# Tuning a minibinder against a ribonuclease P protein

Our target was the ribonuclease P protein component from Chloroflexota.

Target sequence: MKRAYRLRTPEQYQRVRRDGRTWDAGMLMLNAAPNRRRISRCGFIVAKRLGGAVVRNRIRRRVREAVRLLYPQIAPGWDMVFIARSPALAEIAFPQLQALVQRLLQRAGVVQGAVSETPDKD

Starting binder sequence: QNFVEDLEDFFIDMFYMLEIGKPDMESALEDMKELLMVKFGVSEKIAEDFIKKLKKILEKAEKNGFSLDEEEVDEVFELLKKVEEKRKKQ

Here is the predicted structure of the unmutated complex.
Amino acid sequence: MKRAYRLRTPEQYQRVRRDGRTWDAGMLMLNAAPNRRRISRCGFIVAKRLGGAVVRNRIRRRVREAVRLLYPQIAPGWDMVFIARSPALAEIAFPQLQALVQRLLQRAGVVQGAVSETPDKD
Amino acid sequence: QNFVEDLEDFFIDMFYMLEIGKPDMESALEDMKELLMVKFGVSEKIAEDFIKKLKKILEKAEKNGFSLDEEEVDEVFELLKKVEEKRKKQ
């Protein structure tokens, strides 16, 4: 994924946590907040409890690749953090991972032409 | 590149987790060292040199409420580029 399309500083991640809304798909969560830019930016968090550093890097790479392939469908103006919640993300078939990411993006209303769905009840 | 992209993302994730208090600093540094050596084949000497420099940056950030500005992030990213160059030559 191009560097322009990535959240690259801890402050940028913290802003999304503070100002954003959350959509949960079990294995993967999405935090998304509007930004004031003409592009959307993505970040990735993998909880330490999901495995050792090599396993967590594999999960991060797979999620990042799924998001990269879907990026052309993402509307501009969003800062997004994808949060891995399950070690299964290292092993599920890649089309299943991509479908999971696409569902989150659609529910959050960040896909071009989409209307945001009501988030799941807290 | 996979090396630079992976390690930059790992650093940002690692720093975010440190800021919210989840792993201790020594555990986080060992994770980074493991990734460098096991995944990317960086020699222990090169990895240890990088970890020593990274630790100094993180200790300074810890004193200032776990705050890193863009210049400090860029410093870490430049250190990673140097590690990649050394890895390619080892």
């Amino acid at each position: 994924m191009k560097r322009a399309y990535r959240l690259r500083t801890p402050e940028q991640y913290q802003r999304v946590r503070r100002d954003g809304r959350t959509w949960d798909a079990g294995m993967l969560m999405l935090n998304a907040a509007p930004n004031r830019r003409r592009i959307s930016r993505c970040g990735f968090i993998v909880a330490k409890r999901l495995g050792g550093a090599v396993v967590r890097n594999r999960i991060r790479r797979r999620v990042r690749e799924a998001v990269r392939l879907l990026y052309p469908q993402i509307a501009p103006g969003w800062d997004m953090v994808f949060i891995a919640r399950s070690p299964a993300l290292a092993e599920i078939a890649f089309p299943q991972l991509q479908a999971l990411v696409q569902r989150l993006l659609q529910r959050a209303g960040v896909v071009q032409g989409a209307v945001s769905e009501t988030p799941d009840k807290d | 590149q996979n090396f630079v992209e992976d390690l930059e993302d790992f650093f940002i994730d690692m720093f975010y987790m440190l800021e919210i208090g989840k792993p201790d600093m020594e555990s986080a540094l060992e994770d980074m060292k493991e990734l460098l050596m096991v995944k990317f084949g960086v020699s222990e000497k090169i990895a240890e040199d990088f970890i020593k420099k990274l630790k100094k940056i993180l200790e300074k950030a810890e004193k200032n409420g776990f705050s890193l500005d863009e210049e400090e992030v860029d410093e870490v990213f430049e250190l990673l580029k140097k590690v990649e160059e050394k890895r390619k030559k080892q």

Every structure and outcome here came from a computational prediction, and none from a laboratory measurement.

## The rim of the interface

Let's begin with phenylalanine in place of Val73, on the binder's helix 4, where valine only grazed the target's Arg8 and Pro10. What this substitution did, basically, was reduce predicted binding. The variant could not be placed reliably on the target, so the ring may have been too bulky, but no contacts confirmed that. The starting design remained our incumbent, the best so far and the basis for the next step.

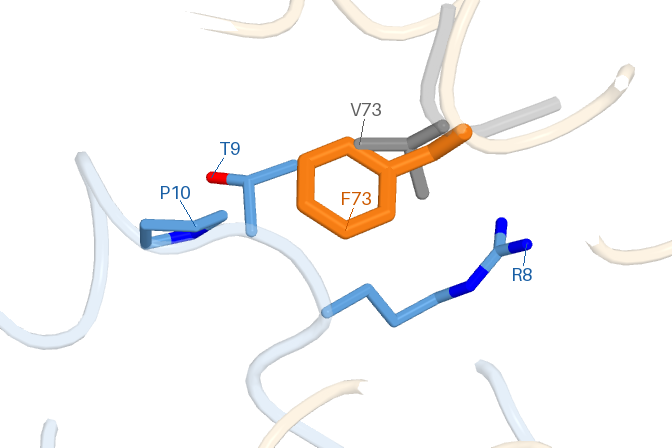
Phenylalanine (orange) in place of the binder's Val73 (gray), with the target's Arg8, Thr9 and Pro10 in blue. Dashes in these pictures mark polar contacts in a single prediction; the text follows the consensus of the predictions, so the two can differ.

Next came arginine in place of Glu34, on helix 2, where the glutamate brushed the target's Ala53 and Val54. The Arg34 variant showed greatly reduced predicted binding and was set aside. Its position on the target was uncertain too. Perhaps turning a negative charge positive was costly so near an arginine-rich target helix.

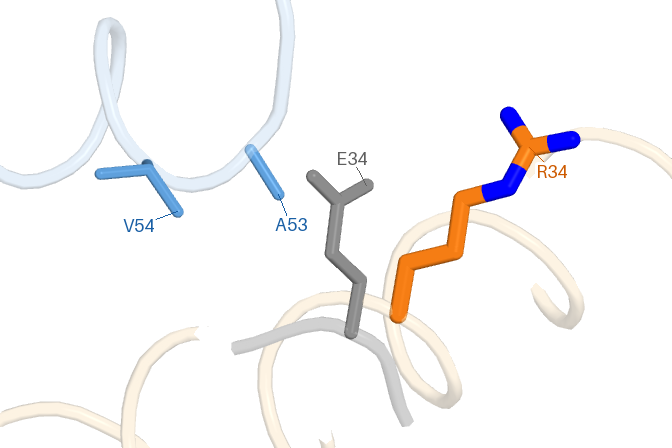
Arginine in place of the binder's Glu34, with the target's Ala53 and Val54.

Back on helix 4, the next step put tyrosine in place of Lys81, which had no consistent contact with the target. Following this substitution, the binder was expected to bind less tightly, and the incumbent stayed. The tyrosine did lie against the target's Arg3 and hydrogen-bond to it, so the new contacts left the decline unexplained.

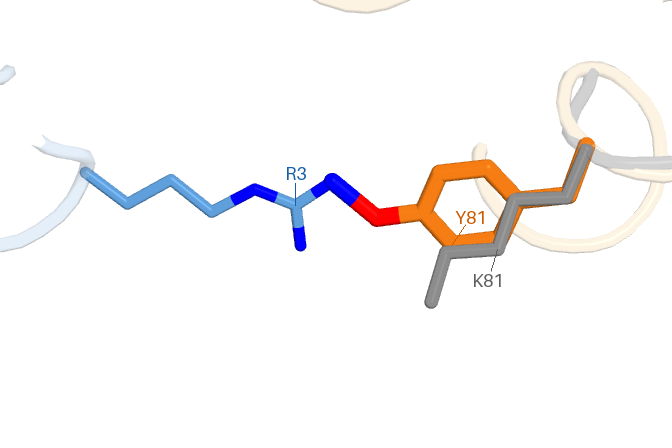
Tyrosine in place of the binder's Lys81, with the target's Arg3.

## The charged faces of helices 1 and 2

Now consider lysine in place of Glu19, on helix 1, where the glutamate formed a salt bridge with the target's Arg17. With this substitution, the modelled binder appeared to bind far more tightly, and it became the incumbent.

The lysine paired with the target's Glu11 and rested against its Pro10 and Gln14. The binder's Tyr16 traded target Arg17 for Pro10, its Glu70 gained a hydrogen bond to target Gln12, and its Glu5 lost a salt bridge to target Arg6. Removing an acid near the target's Glu11 probably let this region settle better, helped by packing along the longer side chain.

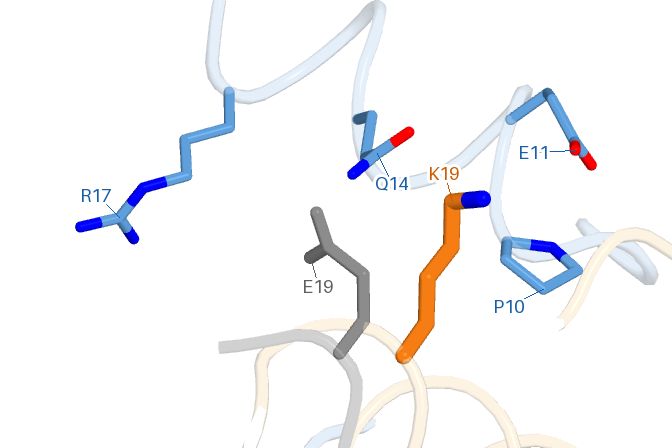
Lysine in place of the binder's Glu19, with the target's Pro10, Glu11, Gln14 and Arg17.

Then came glutamate in place of Gln1, at the binder's tip, together with leucine in place of Phe40, on helix 2. The old residues only skimmed the target's Arg61 and Asn57, respectively. With both substitutions in place, predicted binding fell, and neither was kept. The new glutamate formed a salt bridge with target Arg61, but the leucine found no lasting partner, and the binder's Asp6 let go of target Asn57. Those losses may have outweighed the gain, though neither substitution could be blamed alone.

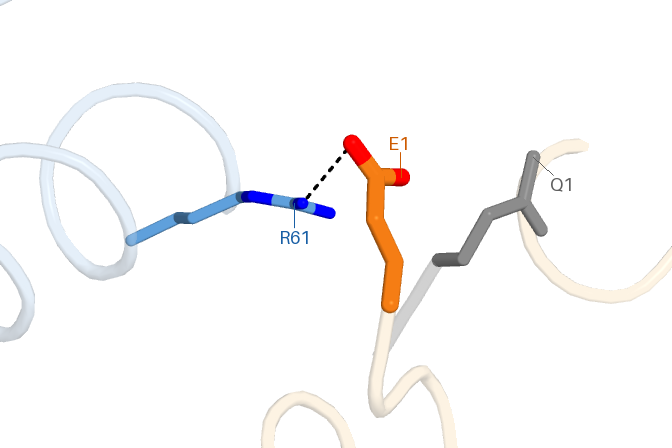
Glutamate in place of the binder's Gln1, with the target's Arg61.

What about asparagine in place of Asp9? This helix 1 aspartate formed salt bridges with the target's Arg6 and Arg64 and leaned on the latter. Basically, the substitution cut predicted binding sharply, and it was dropped. No dependable bound arrangement emerged. Asparagine is about the same size but neutral, so it likely gave up the attraction to the arginines without adding any compensating surface.

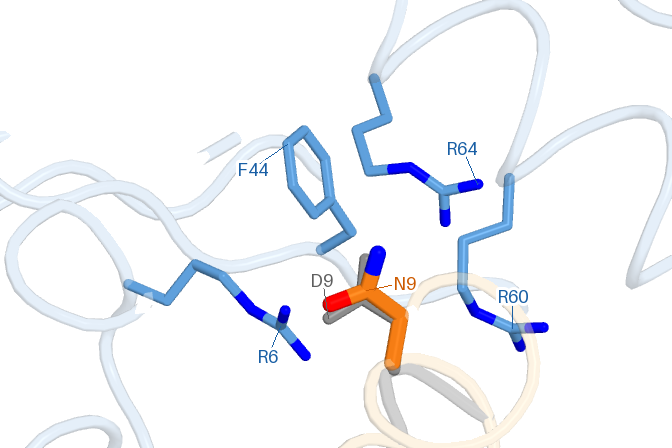
Asparagine in place of the binder's Asp9, laid onto the earlier design's pose, with the target's Arg6, Phe44, Arg60 and Arg64.

On helix 2, we then had glutamate in place of Lys39, whose positive charge sat close to the target's Arg61. The Glu39 variant showed improved predicted binding and took over as the incumbent, carrying Lys19 with it. The glutamate made a salt bridge with that arginine and touched the target's Val54. The simplest reading was that a repulsion had become an attraction.

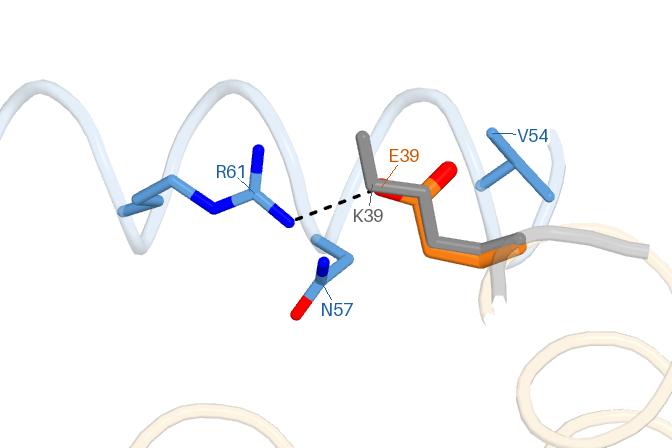
Glutamate in place of the binder's Lys39, with the target's Val54, Asn57 and Arg61.

## The central contact surface and its neighbours

The next step combined lysine in place of Tyr16, on helix 1, with glutamine in place of Val73, on helix 4. The tyrosine nestled among the target's Pro10, Tyr13, Gln14 and Ile45, while the valine just reached its Arg8 and Thr9. Following these substitutions, the binder was expected to bind much less tightly, so the incumbent stood. The variant had no trustworthy placement. Losing the broad aromatic surface was a plausible cause, but the glutamine may also have contributed.

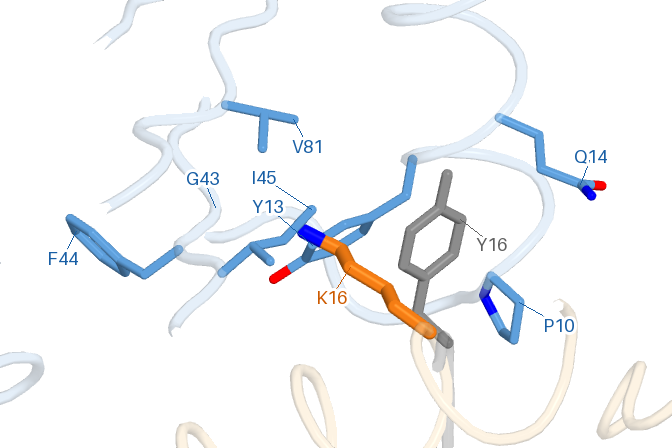
Lysine in place of the binder's Tyr16, laid onto the earlier design's pose, with target residues including Pro10, Tyr13, Gln14 and Ile45.

On helix 1, asparagine in place of Asp13 came together with methionine in place of Lys19. The aspartate lay against the target's Ile45, formed a salt bridge with its Arg60 and hydrogen-bonded to its Val46 backbone. The lysine paired with target Glu11 and touched Pro10 and Gln14. With these substitutions, the modelled binder appeared to bind less tightly, and both were discarded.

The local packing and backbone hydrogen bond survived, but asparagine offered target Arg60 a hydrogen bond without a charge, and methionine could not pair with target Glu11. The binder's Ile12 and Glu70 also lost hold of target Arg8. Weaker charge pairing probably mattered, though each substitution's share was unclear.

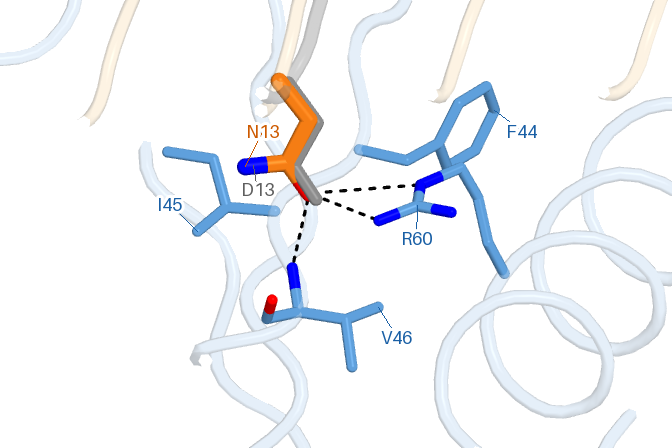
Asparagine in place of the binder's Asp13, with the target's Phe44, Ile45, Val46 and Arg60.

Next was proline in place of Leu35, a helix 2 residue resting on the target's Ala53 and Asn57. With proline in place, predicted binding fell steeply, and leucine stayed. The proline reached only target Ala53, while the binder's Asp6 lost target Asn57 and its Phe10 lost target Ala53. Proline cannot donate a helical backbone hydrogen bond, so it may have distorted helix 2 as well as removing packing surface.

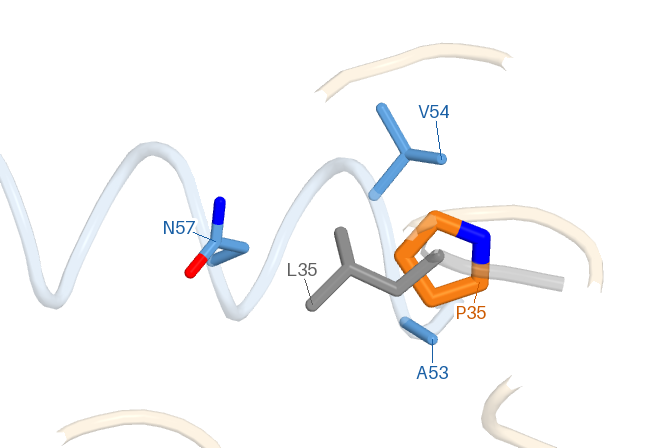
Proline in place of the binder's Leu35, with the target's Ala53, Val54 and Asn57.

Then helix 1 received valine in place of Asp6 and glutamine in place of Glu8. The aspartate hydrogen-bonded to the target's Asn57 and paired with its Arg61 and Arg64, while the glutamate paired with its Arg3 and Arg6. What these substitutions did was greatly reduce predicted binding, and neither went forward. The binder's position became uncertain. Removing acids from such a positive neighbourhood seemed the likely trouble, but their effects could not be separated.

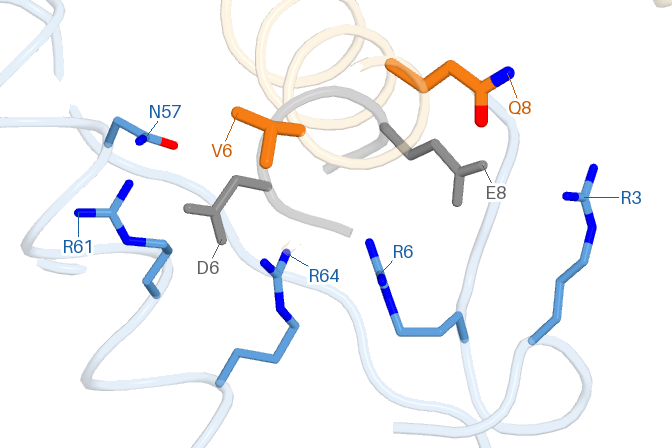
Valine and glutamine in place of the binder's Asp6 and Glu8, laid onto the earlier design's pose, with the target's Arg3, Arg6, Asn57, Arg61 and Arg64.

## Along the target's N-terminal loop

Here we had valine in place of Phe15, on helix 1, and valine in place of Phe77, on helix 4. The rings lay against the target's Pro10 and Arg3, respectively. The double-valine variant showed improved predicted binding and became the incumbent.

The binder's Val15 still met target Pro10, whereas Val77 only grazed target Arg8. Its Glu5, Glu8 and Ile12 gained contacts with the target's Arg6, Arg8 and Thr9, respectively. Its Lys81 no longer sat near the like charge of target Arg3, although its Tyr16 lost target Pro10. Smaller side chains may have let the loop fit more snugly, with the credit belonging to the pair.

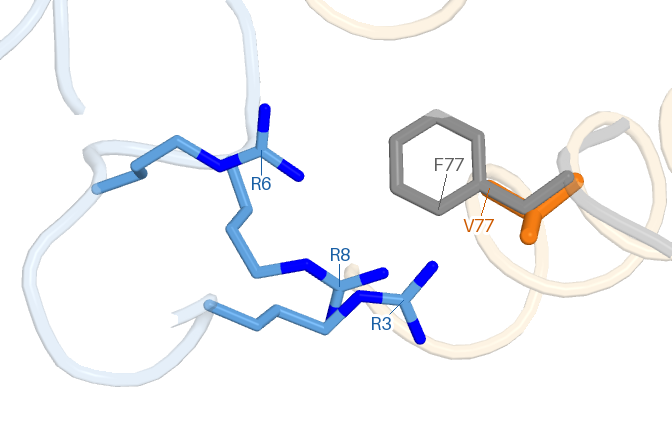
Valine in place of the binder's Phe77, with the target's Arg3, Arg6 and Arg8.

The following step put leucine in place of Ile12, on helix 1, against the target's Arg8, Thr9 and Tyr13. After this substitution, the binder was expected to bind about as tightly as the incumbent, which was retained. Leucine touched the same residues, although target Arg8 lost its salt bridges to the binder's Glu8 and Asp74. Either hydrophobic shape apparently filled the space adequately.

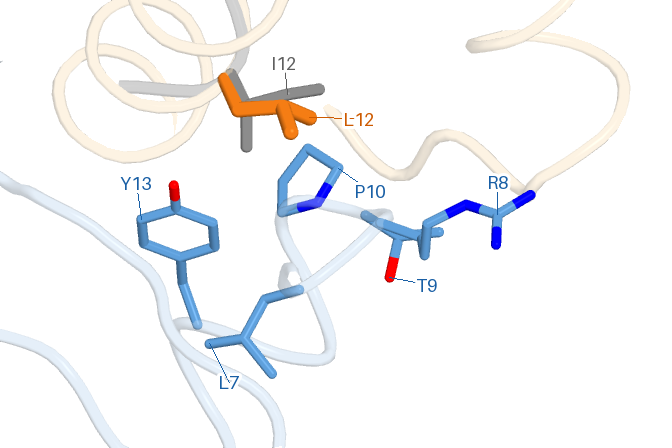
Leucine in place of the binder's Ile12, with target residues including Arg8, Thr9 and Tyr13.

Then came tyrosine in place of Asp9, the helix 1 acid paired with the target's Arg6 and Arg64. With tyrosine, the modelled binder appeared to bind about as tightly, and the incumbent kept its aspartate. The ring lay against both arginines and the target's Phe44. Recall the asparagine at this position: it too removed the charge, but tyrosine seemingly repaid the loss through packing.

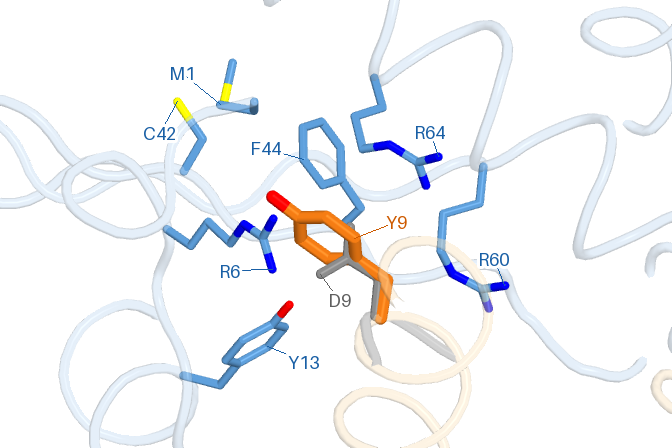
Tyrosine in place of the binder's Asp9, with target residues including Arg6, Phe44 and Arg64.

On helix 4, the next substitution was threonine in place of Asp74, which formed salt bridges with the target's Arg3 and Arg8. With threonine in place, predicted binding stayed roughly level, and the incumbent held. Threonine merely brushed target Arg3, and the salt bridges were gone. Perhaps they were worth little at the rim, where water competes for charged groups.

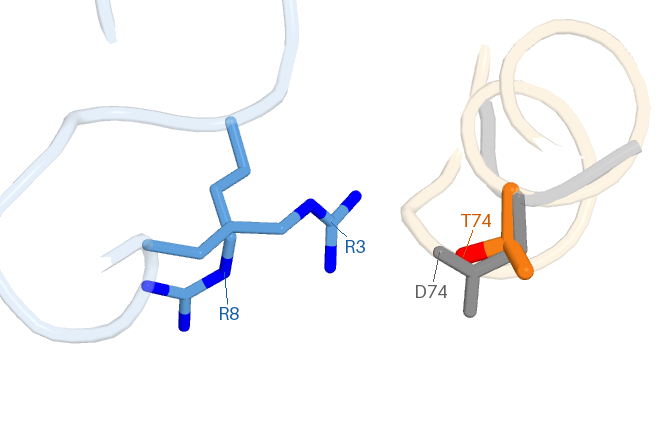
Threonine in place of the binder's Asp74, with the target's Arg3 and Arg8.

Now take aspartate in place of Glu5, on helix 1. The glutamate paired with the target's Arg6 and Arg64 and hydrogen-bonded to its Met1 backbone, while its own backbone bonded to target Arg6. What this did, basically, was leave predicted binding about as it was, so glutamate stayed. The shorter acid engaged only target Arg6, through packing and a salt bridge. Keeping a negative charge there may have been enough.

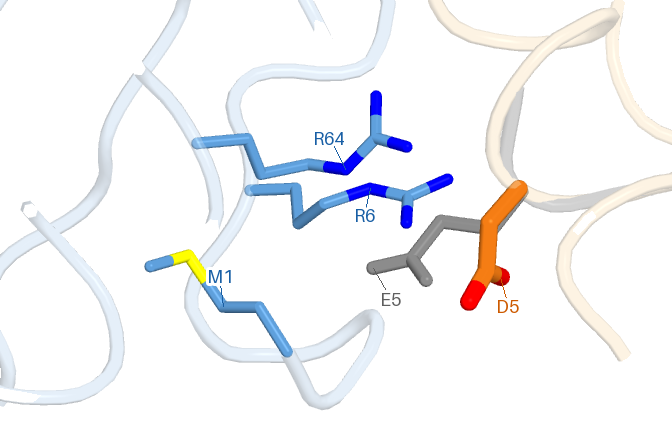
Aspartate in place of the binder's Glu5, with the target's Met1, Arg6 and Arg64.

Another step put serine in place of Asp74, the helix 4 partner of the target's Arg3 and Arg8. The Ser74 variant showed essentially unchanged predicted binding and was not adopted. Like threonine, serine lost the salt bridges and made only glancing contact with target Arg3, which strengthened the inference that this charge was dispensable.

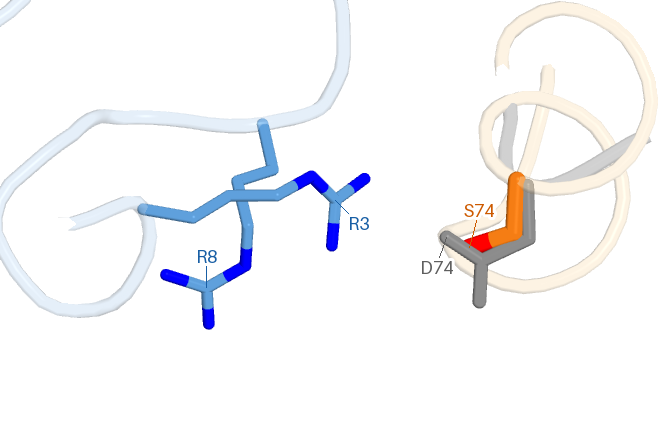
Serine in place of the binder's Asp74, with the target's Arg3 and Arg8.

## The flanks at the target's Lys48 and Glu11

On helix 2, we had glutamate in place of Asp31, which paired with the target's Lys48 and Arg56 and touched its Ala53. Following this substitution, the binder was expected to bind about as tightly as the incumbent, which stayed. Glutamate preserved the salt bridges but left target Ala53, and the binder's Ser27 lost its hydrogen bond to target Lys48. Side-chain length seemed to matter little while the charge remained.

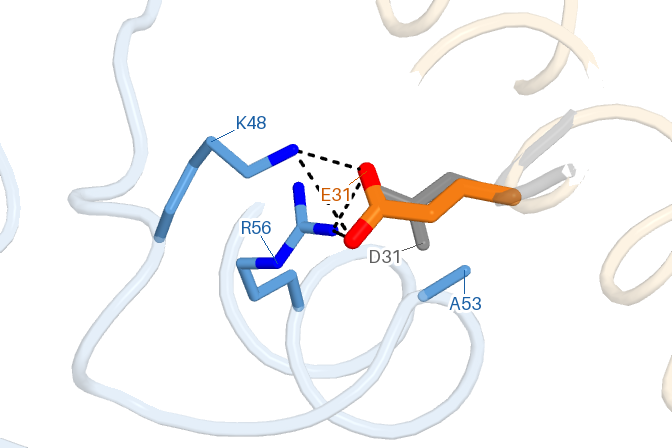
Glutamate in place of the binder's Asp31, with the target's Lys48, Ala53 and Arg56.

And what about phenylalanine in place of Lys19, the helix 1 residue that paired with the target's Glu11 and leaned on its Gln14? With phenylalanine, the modelled binder appeared to bind about as tightly, and lysine was kept. The ring covered the target's Pro10, Glu11 and Gln14, and the binder's Tyr16 gained a hydrogen bond to target Gln14. Packing could apparently stand in for the salt bridge, so lysine's earlier gain may have owed much to removing the glutamate.

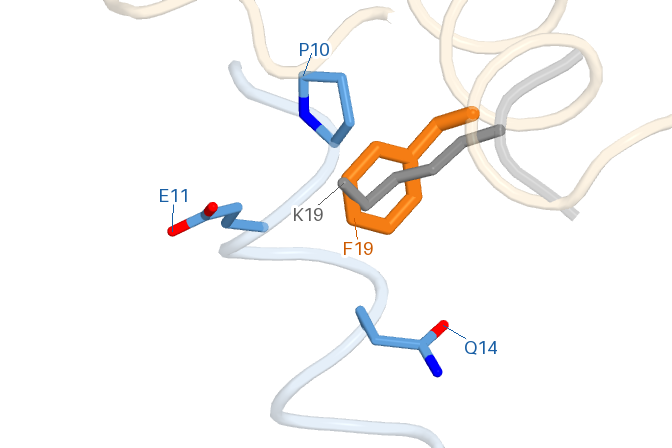
Phenylalanine in place of the binder's Lys19, with the target's Pro10, Glu11 and Gln14.

## The whole interface

The best design overall carried lysine in place of Glu19, glutamate in place of Lys39, and valines in place of Phe15 and Phe77. Its predicted binding was far better than that of the start, and its interface was modelled with confidence.

Final binder sequence: QNFVEDLEDFFIDMVYMLKIGKPDMESALEDMKELLMVEFGVSEKIAEDFIKKLKKILEKAEKNGFSLDEEEVDEVVELLKKVEEKRKKQ

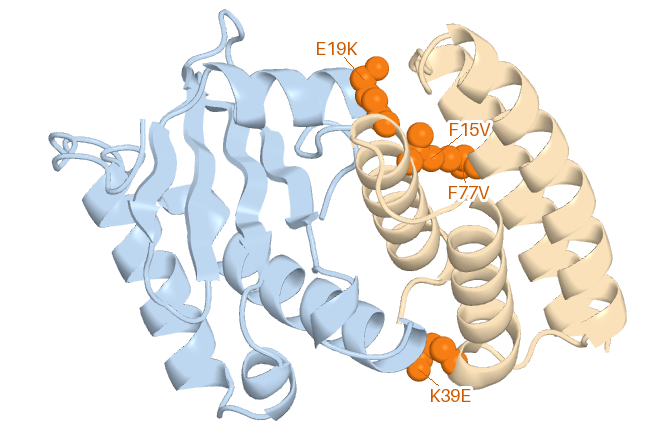
The final complex, with the target pale blue, the binder pale orange and the side chains that differ from the start as orange spheres.

So what did this target want? The predictions favored an acidic face toward its arginines and Lys48, built from binder positions 5, 6, 8, 9 and 13 on helix 1 and positions 31 and 39 on helix 2. Either acid served at 5 and 31, and tyrosine could stand in at 9, while the charge at 74 was optional.

For packing, they favored isoleucine or leucine at binder position 12, tyrosine at 16, leucine at 35, and valines at 15 and 77 together. At 19, lysine and phenylalanine both suited the patch around the target's Glu11. Bear in mind that the evidence for positions 6, 8, 13 and 16 came only from paired substitutions.

The predictions argued against glutamate at 19, positive charges at 34 and 39, asparagine at 9, proline at 35, and aromatic rings at 73 and 81. Above all, they favored matching each charge to its local neighbours, and giving up a central salt bridge only when good packing took its place.